# Minibinder contacts with a PIN family toxin

The target is a putative PIN family toxin from a Bacillales toxin-antitoxin system.

Target sequence: MVSKPKVVVDTNVFIDGLIAGKDSSQQIMDLFNNVKITLLFSQDTIGELAYVAKIISRKAIRDIDKRIEFLSLIMYIFYHSKSVNTIDQDNRLEVRCKDPRDDMFLDCAYYGKADYLISDDKKSGLHSVFIDGVTILTSDDFIKLYNE

Starting binder sequence: MSIFEKILAKMEKEKEADPELAAEMKRLAEGLLKDPSGKPYDLSDPEDFKKWRRAVVAAAQKLKDKRDKKLQ

Predicted starting complex, target first:
């Protein structure tokens, strides 16, 4: 594995890792926090994350100061990530997912020159796609590979 | 300690060292909850959702612009 790999995570892996989901997702976010990986976000992927975070905050957090804290943490993680411009690209990626809602993760990985794209949903269509130079893995398989 | 708590602690330490960043992050987070008039966004309304999405992208870009200036 390259030193400090560039990684795109789907929204579910991110949220799961942040709010005490499965162990491999938590380990990925711990690698980010210890500056062992670079997380990549595009305009679309940060937009989806913010949308999901807002929904979670409204449903699960009653205290307005704690809601602001939660949203601030999301923006803080973004502040320490790498931004990928996926708009107005001349060399367009022609590969698409079966579910077009997941195309944003492919685009972020492709234009951001990610080493890895991580998703735990084997039915998403992401695992059926090939992008040269990008390894698409589950969170469990990524952590196994990282520790080899 | 949970990964949420570890990142939160790191964020709070950085905010103490950089009050301008702290104020900006708070302002941007508040702006994701409420529109400029102070009313909560209704994300089930397609026009409110579009406005909110523009606000998210603008907030994200503003944070990156501030970071890029500090790294110059």
């Amino acid at each position: 594995m390259v030193s400090k790999p560039k990684v795109v995570v789907d929204t579910n892996v991110f949220i799961d890792g942040l709010i005490a989901g499965k162990d491999s997702s938590q380990q990925i976010m711990d690698l980010f926090n210890n500056v062992k990986i670079t997380l990549l976000f595009s305009q679309d992927t940060i937009g989806e994350l913010a949308y999901v975070a807002k929904i979670i905050s409204r449903k699960a957090i009653r205290d307005i100061d704690k809601r602001i804290e939660f949203l601030s943490l999301i923006m803080y993680i973004f502040y320490h990530s790498k931004s990928v411009n996926t708009i107005d690209q001349d060399n367009r990626l022609e590969v698409r997912c079966k579910d077009p809602r997941d195309d944003m993760f492919l685009d972020c990985a492709y234009y951001g020159k990610a080493d890895y794209l991580i998703s735990d949903d084997k039915k998403s269509g992401l695992h059926s796609v090939f992008i040269d130079g990008v390894t698409i893995l589950t969170s469990d398989d990524f952590i196994k590979l990282y520790n080899e | 300690m949970s990964i949420f708590e570890k990142i939160l602690a790191k964020m709070e330490k950085e905010k103490e060292a950089d009050p301008e960043l702290a104020a900006e992050m708070k302002r941007l987070a508040e702006g994701l909850l409420k529109d400029p008039s102070g009313k909560p966004y209704d994300l089930s309304d397609p026009e409110d959702f579009k406005k909110w999405r523009r606000a998210v992208v603008a907030a994200a870009q503003k944070l990156k612009d501030k970071r890029d200036k500090k790294l110059q």

All structures and binding effects described here were predicted by computation, and none was measured.

## Contacts from the three binder helices

The first mutant combined L32→F in helix 2 with R67→L in helix 3. L32 had packed on the target's L71 and made a backbone hydrogen bond to its K54, while R67 had lain against target Y79 and bonded to its backbone. Predicted affinity decreased sharply. F32 kept the backbone bond but traded L71 for the target's M75, and L67 touched Y79 without bonding. Either the bulkier ring or the lost bond could have been responsible. The starting design remained the baseline.

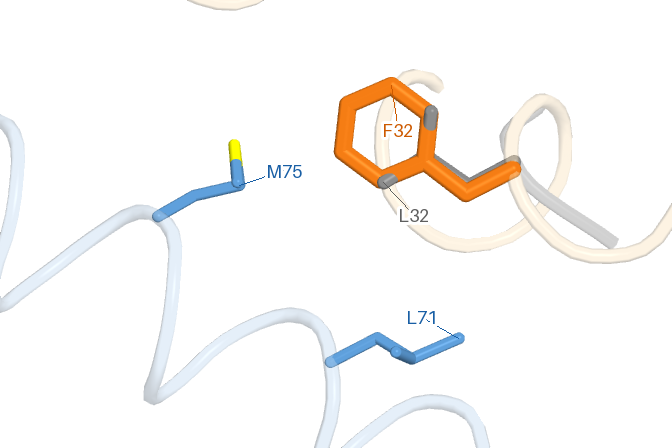
L32→F near target L71 and M75, with the old side chain in gray, the new one in orange and target residues in blue. Each close-up shows one of several predicted models, with close polar atoms joined by dashes; a bond that most other predictions lack is treated as absent in the text.

I7→A shortened a helix 1 side chain that had touched the target's N33, L73, Y76 and I77. This was predicted to weaken binding. Alanine reached only L73, so the larger isoleucine probably mattered because it covered a mostly hydrophobic patch.

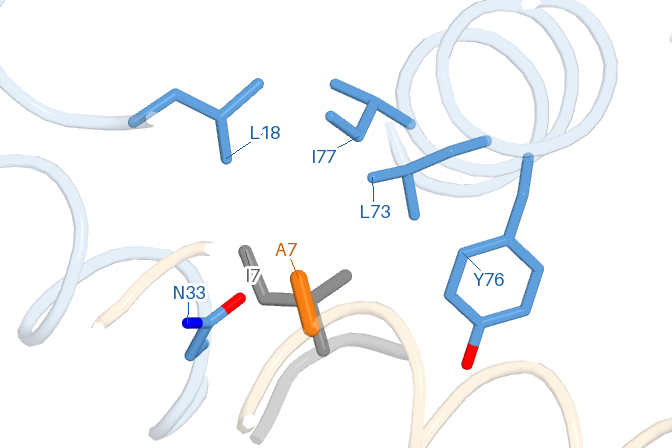
I7→A with target N33, L73, Y76 and I77.

Next came M25→Y with W52→A. M25, in helix 2, had rested on target S72 and Y76, and W52, in helix 3, on target A50, Y51 and K54. Predicted binding was essentially unchanged, and the baseline stayed. Y25 spread over the target's M75, Y76 and Y79, whereas A52 had no lasting contact and the binder's L43 and F49 also lost packing. A gain at one site may have offset a loss at the other, so tryptophan was not shown to be dispensable.

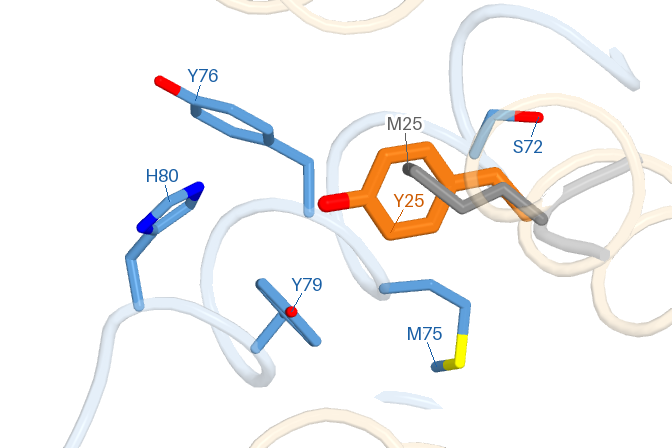
M25→Y with target S72, M75, Y76 and Y79.

## The surface around target M75 and Y76

L21→F and M25→H changed two helix 2 residues, which had touched target Y79 and target S72 and Y76, respectively. The predicted effect was strongly negative. F21 reached both tyrosines, but H25 left Y76 and hydrogen-bonded to the S72 backbone, and the binder's M11 and E14 each lost a packing contact. A polar ring may suit this greasy surface poorly, although crowding by F21 was also possible.

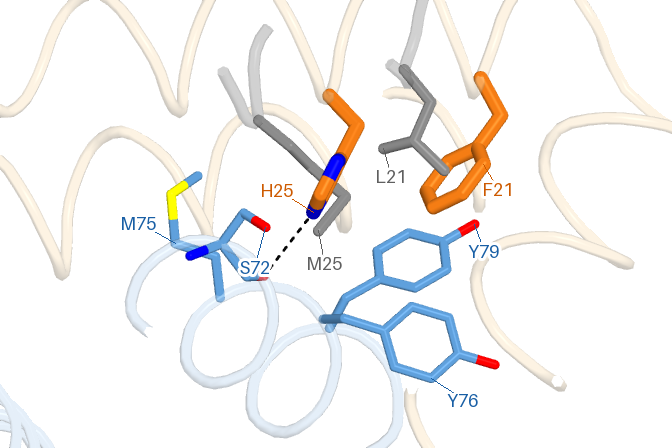
M25→H and L21→F with target S72, M75, Y76 and Y79.

Another mutant paired E14→Q with M25→K. E14, in helix 1, had packed on target Y76 and hydrogen-bonded to both Y76 and H80, while M25 had covered target S72 and Y76. Predicted binding was greatly reduced. Q14 kept the H80 bond but lost the one to Y76, and K25 touched only target Y79. Removing a good hydrogen-bond acceptor and placing a charge on a nonpolar surface were both plausible costs.

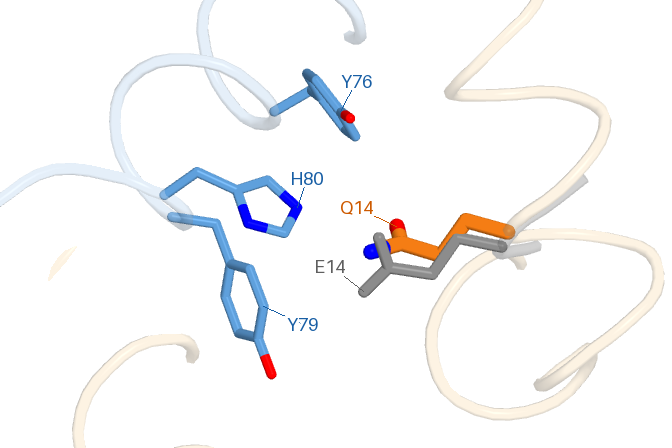
E14→Q with target Y76, Y79 and H80.

E14→D, made alone, kept the charge but shortened the side chain that had bridged target Y76 and H80. Predicted affinity decreased markedly. D14 still bonded to Y76 and packed on it, but no longer reached H80. Glutamate's extra methylene apparently let one carboxylate serve both partners.

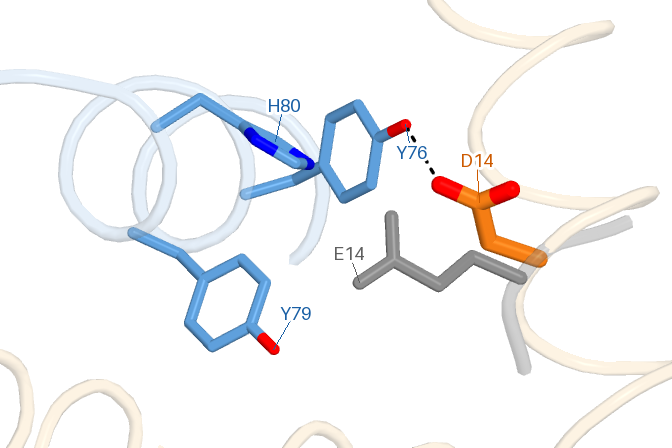
E14→D with target Y76, Y79 and H80.

M25→L and L28→F were made together in helix 2. M25 had touched target S72 and Y76, and L28 had made no lasting target contact. Predicted affinity increased, and this mutant became the baseline. L25 packed on the target's M75 and Y76 and formed a backbone hydrogen bond to S72, while F28 also met M75. Better hydrophobic coverage of that methionine was a likely reason, though the credit could not be divided between the mutations.

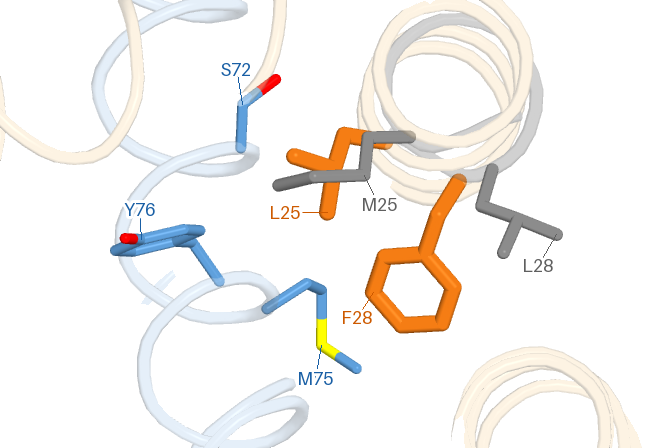
M25→L and L28→F with target S72, M75 and Y76.

## Hydrophobic contacts and their charged neighbours

M11→L and R53→K were both conservative. M11 had packed on target S72, L73 and Y76, and R53 had engaged target D44 through packing, a salt bridge and a hydrogen bond to its backbone. The predicted effect was neutral, and neither was kept. L11 retained L73 and Y76, and K53 retained the salt bridge, which suggested that these were the more useful contacts.

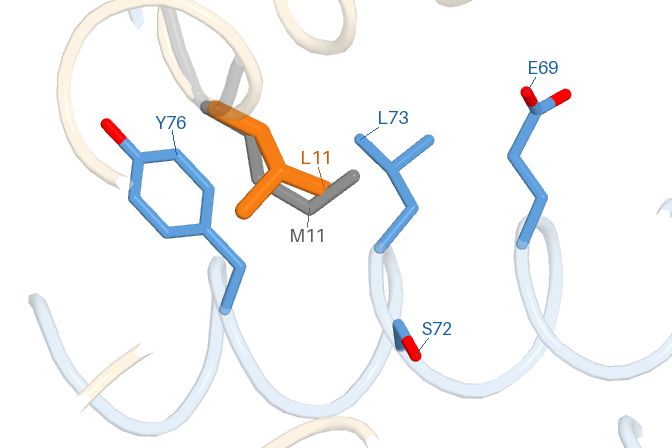
M11→L with target E69, S72, L73 and Y76.

F28→L restored the original residue at a position touching target M75, and E30→N replaced one packed on target I68. Predicted binding was reduced. L28 still met M75, but N30 only grazed I68, and the backbone bond from binder L25 to target S72 disappeared. Both smaller side chains may have covered less hydrophobic surface.

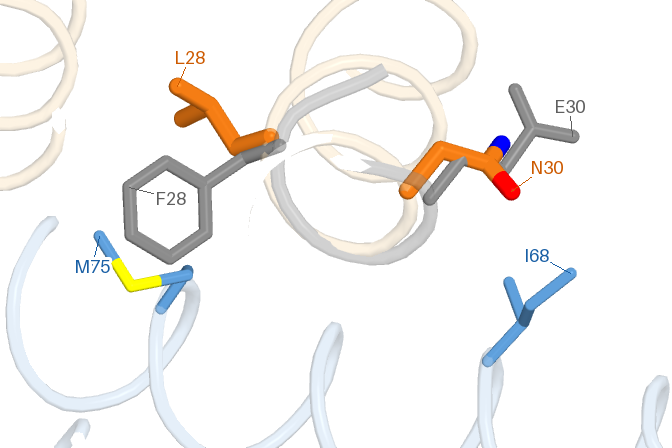
F28→L and E30→N with target I68 and M75.

E14→R was combined with L33→M. E14 had bonded to target Y76 and H80, and L33 had packed on the target's R67 and L71. The pair was predicted to weaken binding severely. The binder shifted on the target, and its I3 and F4 lost contacts. R14 lay against target N33 and Y76 with neither hydrogen bond, while M33 moved to target I68. Loss of the glutamate bridge fitted the earlier results, but M33 may have contributed.

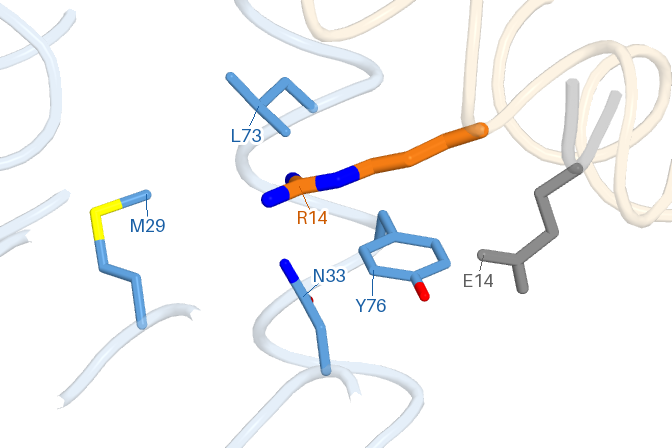
E14→R with target M29, N33, L73 and Y76, the old binder being overlaid on the new pose.

## The arginines of helix 3

R67→A removed a binder side chain that had packed on target Y79 and H80 and bonded to the Y79 backbone. Predicted binding was about the same, so the baseline kept arginine. A67 retained only packing on Y79. The hydrogen bond evidently added little, which pointed toward L32→F as the main cost in the first mutant, although the baseline had since changed.

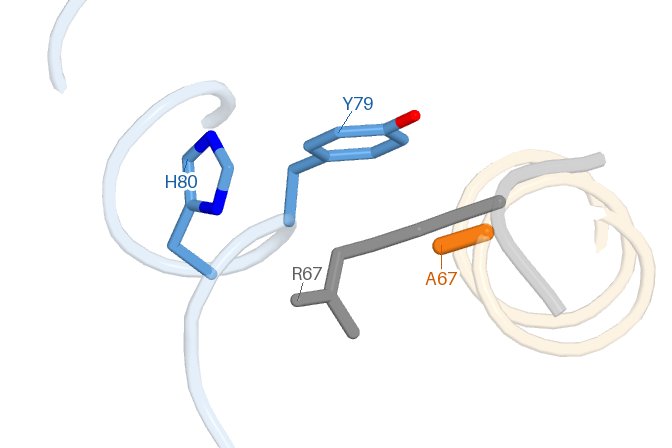
R67→A with target Y79 and H80.

E14→R returned alongside R53→Q, altering the residues that had bonded to target Y76 and H80 and to target D44, respectively. Predicted affinity decreased steeply. R14 packed on Y76 and bonded to target Y79 instead, while Q53 lost the salt bridge and touched only target G47. Every replacement of E14 had broken at least one of its two bonds and accompanied a large predicted loss, so the cost of Q53 itself remained uncertain.

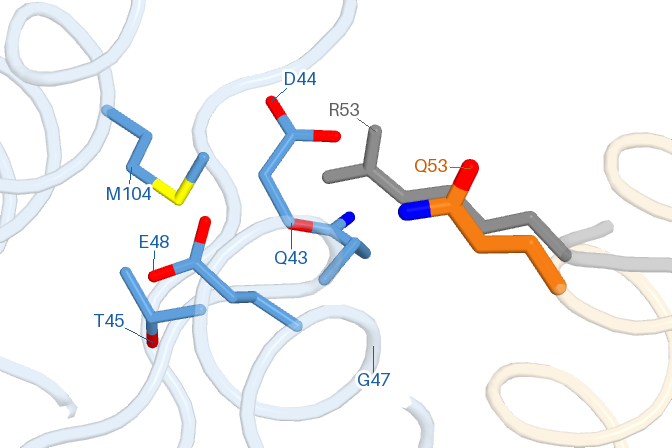
R53→Q with target Q43, D44, G47 and E48.

## The rim and positions beyond it

E30→Y put an aromatic ring where glutamate had packed on target I68. Predicted binding was effectively unchanged, and the mutation was not retained. Y30 also packed on I68, suggesting that this position needed some reach more than a negative charge.

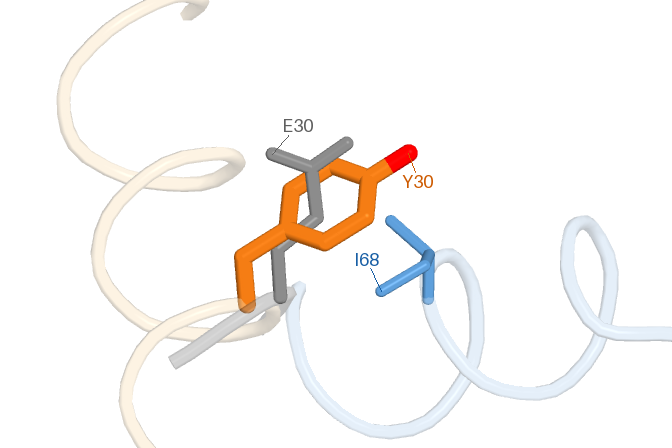
E30→Y with target I68.

K34→V changed a loop residue with no persistent target contact. The predicted effect was positive, and V34 joined the baseline. Valine made no such contact either, although the binder's A29 gained packing on target S72. The branched side chain may have restricted the loop, but the contacts gave no clear explanation.

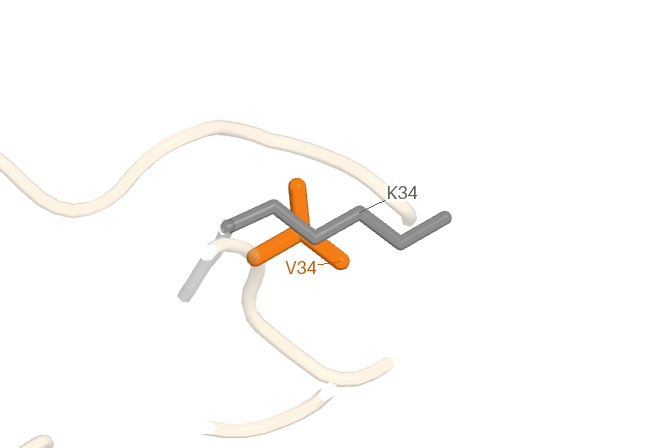
K34→V, with no target residue close enough to be drawn.

K26→W was paired with R67→N. K26 had only brushed target I68 and S72, and R67, in this baseline, had packed on target Y79 and bonded to H80. Predicted binding was reduced. W26 packed on I68 while the binder's E30 lost that contact, and N67 packed on Y79 and bonded to its backbone. Since alanine had been tolerated at position 67, intrusion by the tryptophan was the likelier cause, though it was not tested alone.

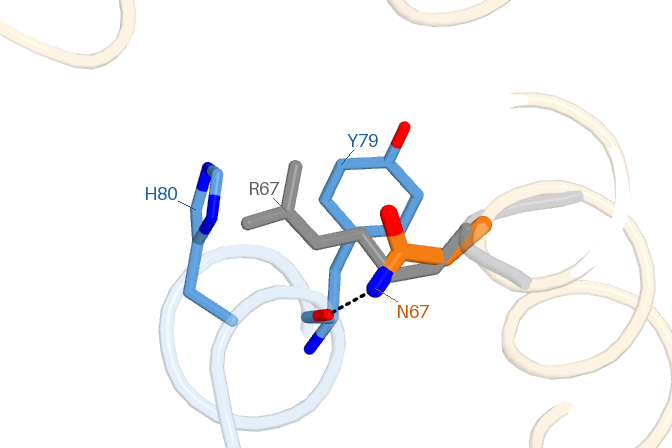
R67→N with target Y79 and H80.

A59→G and K62→I replaced two helix 3 residues without lasting target contacts. Predicted binding was improved, and both were carried forward. Neither new residue engaged the target, and the binder's V57 lost its contact with target Q43. The contacts did not explain the gain, and any effect through the binder's own packing remained conjecture.

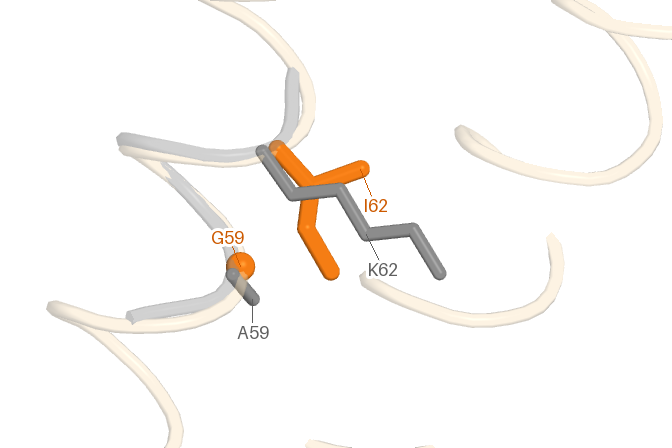
A59→G and K62→I, with no target residue close enough to be drawn.

## The interface as a whole

That mutant was the best design overall, carrying M25→L, L28→F, K34→V, A59→G and K62→I. Its predicted binding was greatly improved over the start, and its interface was modelled with confidence.

Final binder sequence: MSIFEKILAKMEKEKEADPELAAELKRFAEGLLVDPSGKPYDLSDPEDFKKWRRAVVAGAQILKDKRDKKLQ

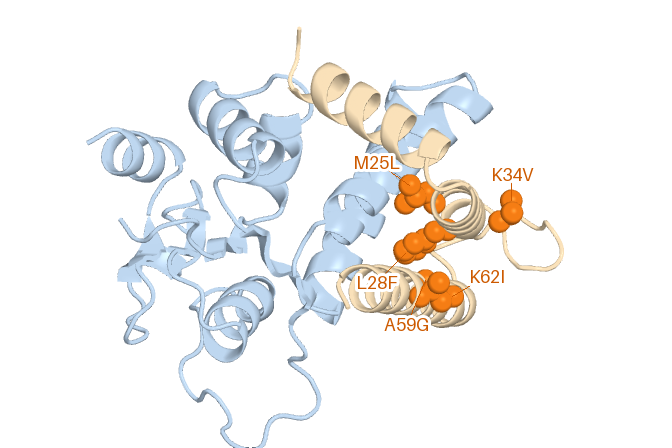
The final complex, with the target in pale blue, the binder in pale orange and side chains that differ from the start as orange spheres.

The predictions favored broad hydrophobic coverage of the target helix running from I68 to H80. On the binder, this meant a sizeable nonpolar side chain at position 7 against target L73, Y76 and I77, methionine or leucine at 11, and L25 with F28 over target M75. The clearest polar preference was glutamate at 14, long enough to bond to both target Y76 and H80. A positive residue at 53 preserved the salt bridge to target D44, while L32 and L33 covered target L71. Positions 30 and 67 tolerated some substitution, and V34 and the G59/I62 pair were favored without direct contact.

The predictions argued most clearly against replacing E14 or cutting I7 down to alanine. With less certainty, because these mutations came in pairs, they also disfavored histidine or lysine at 25, asparagine at 30, and bulky aromatic rings at 26 or 32.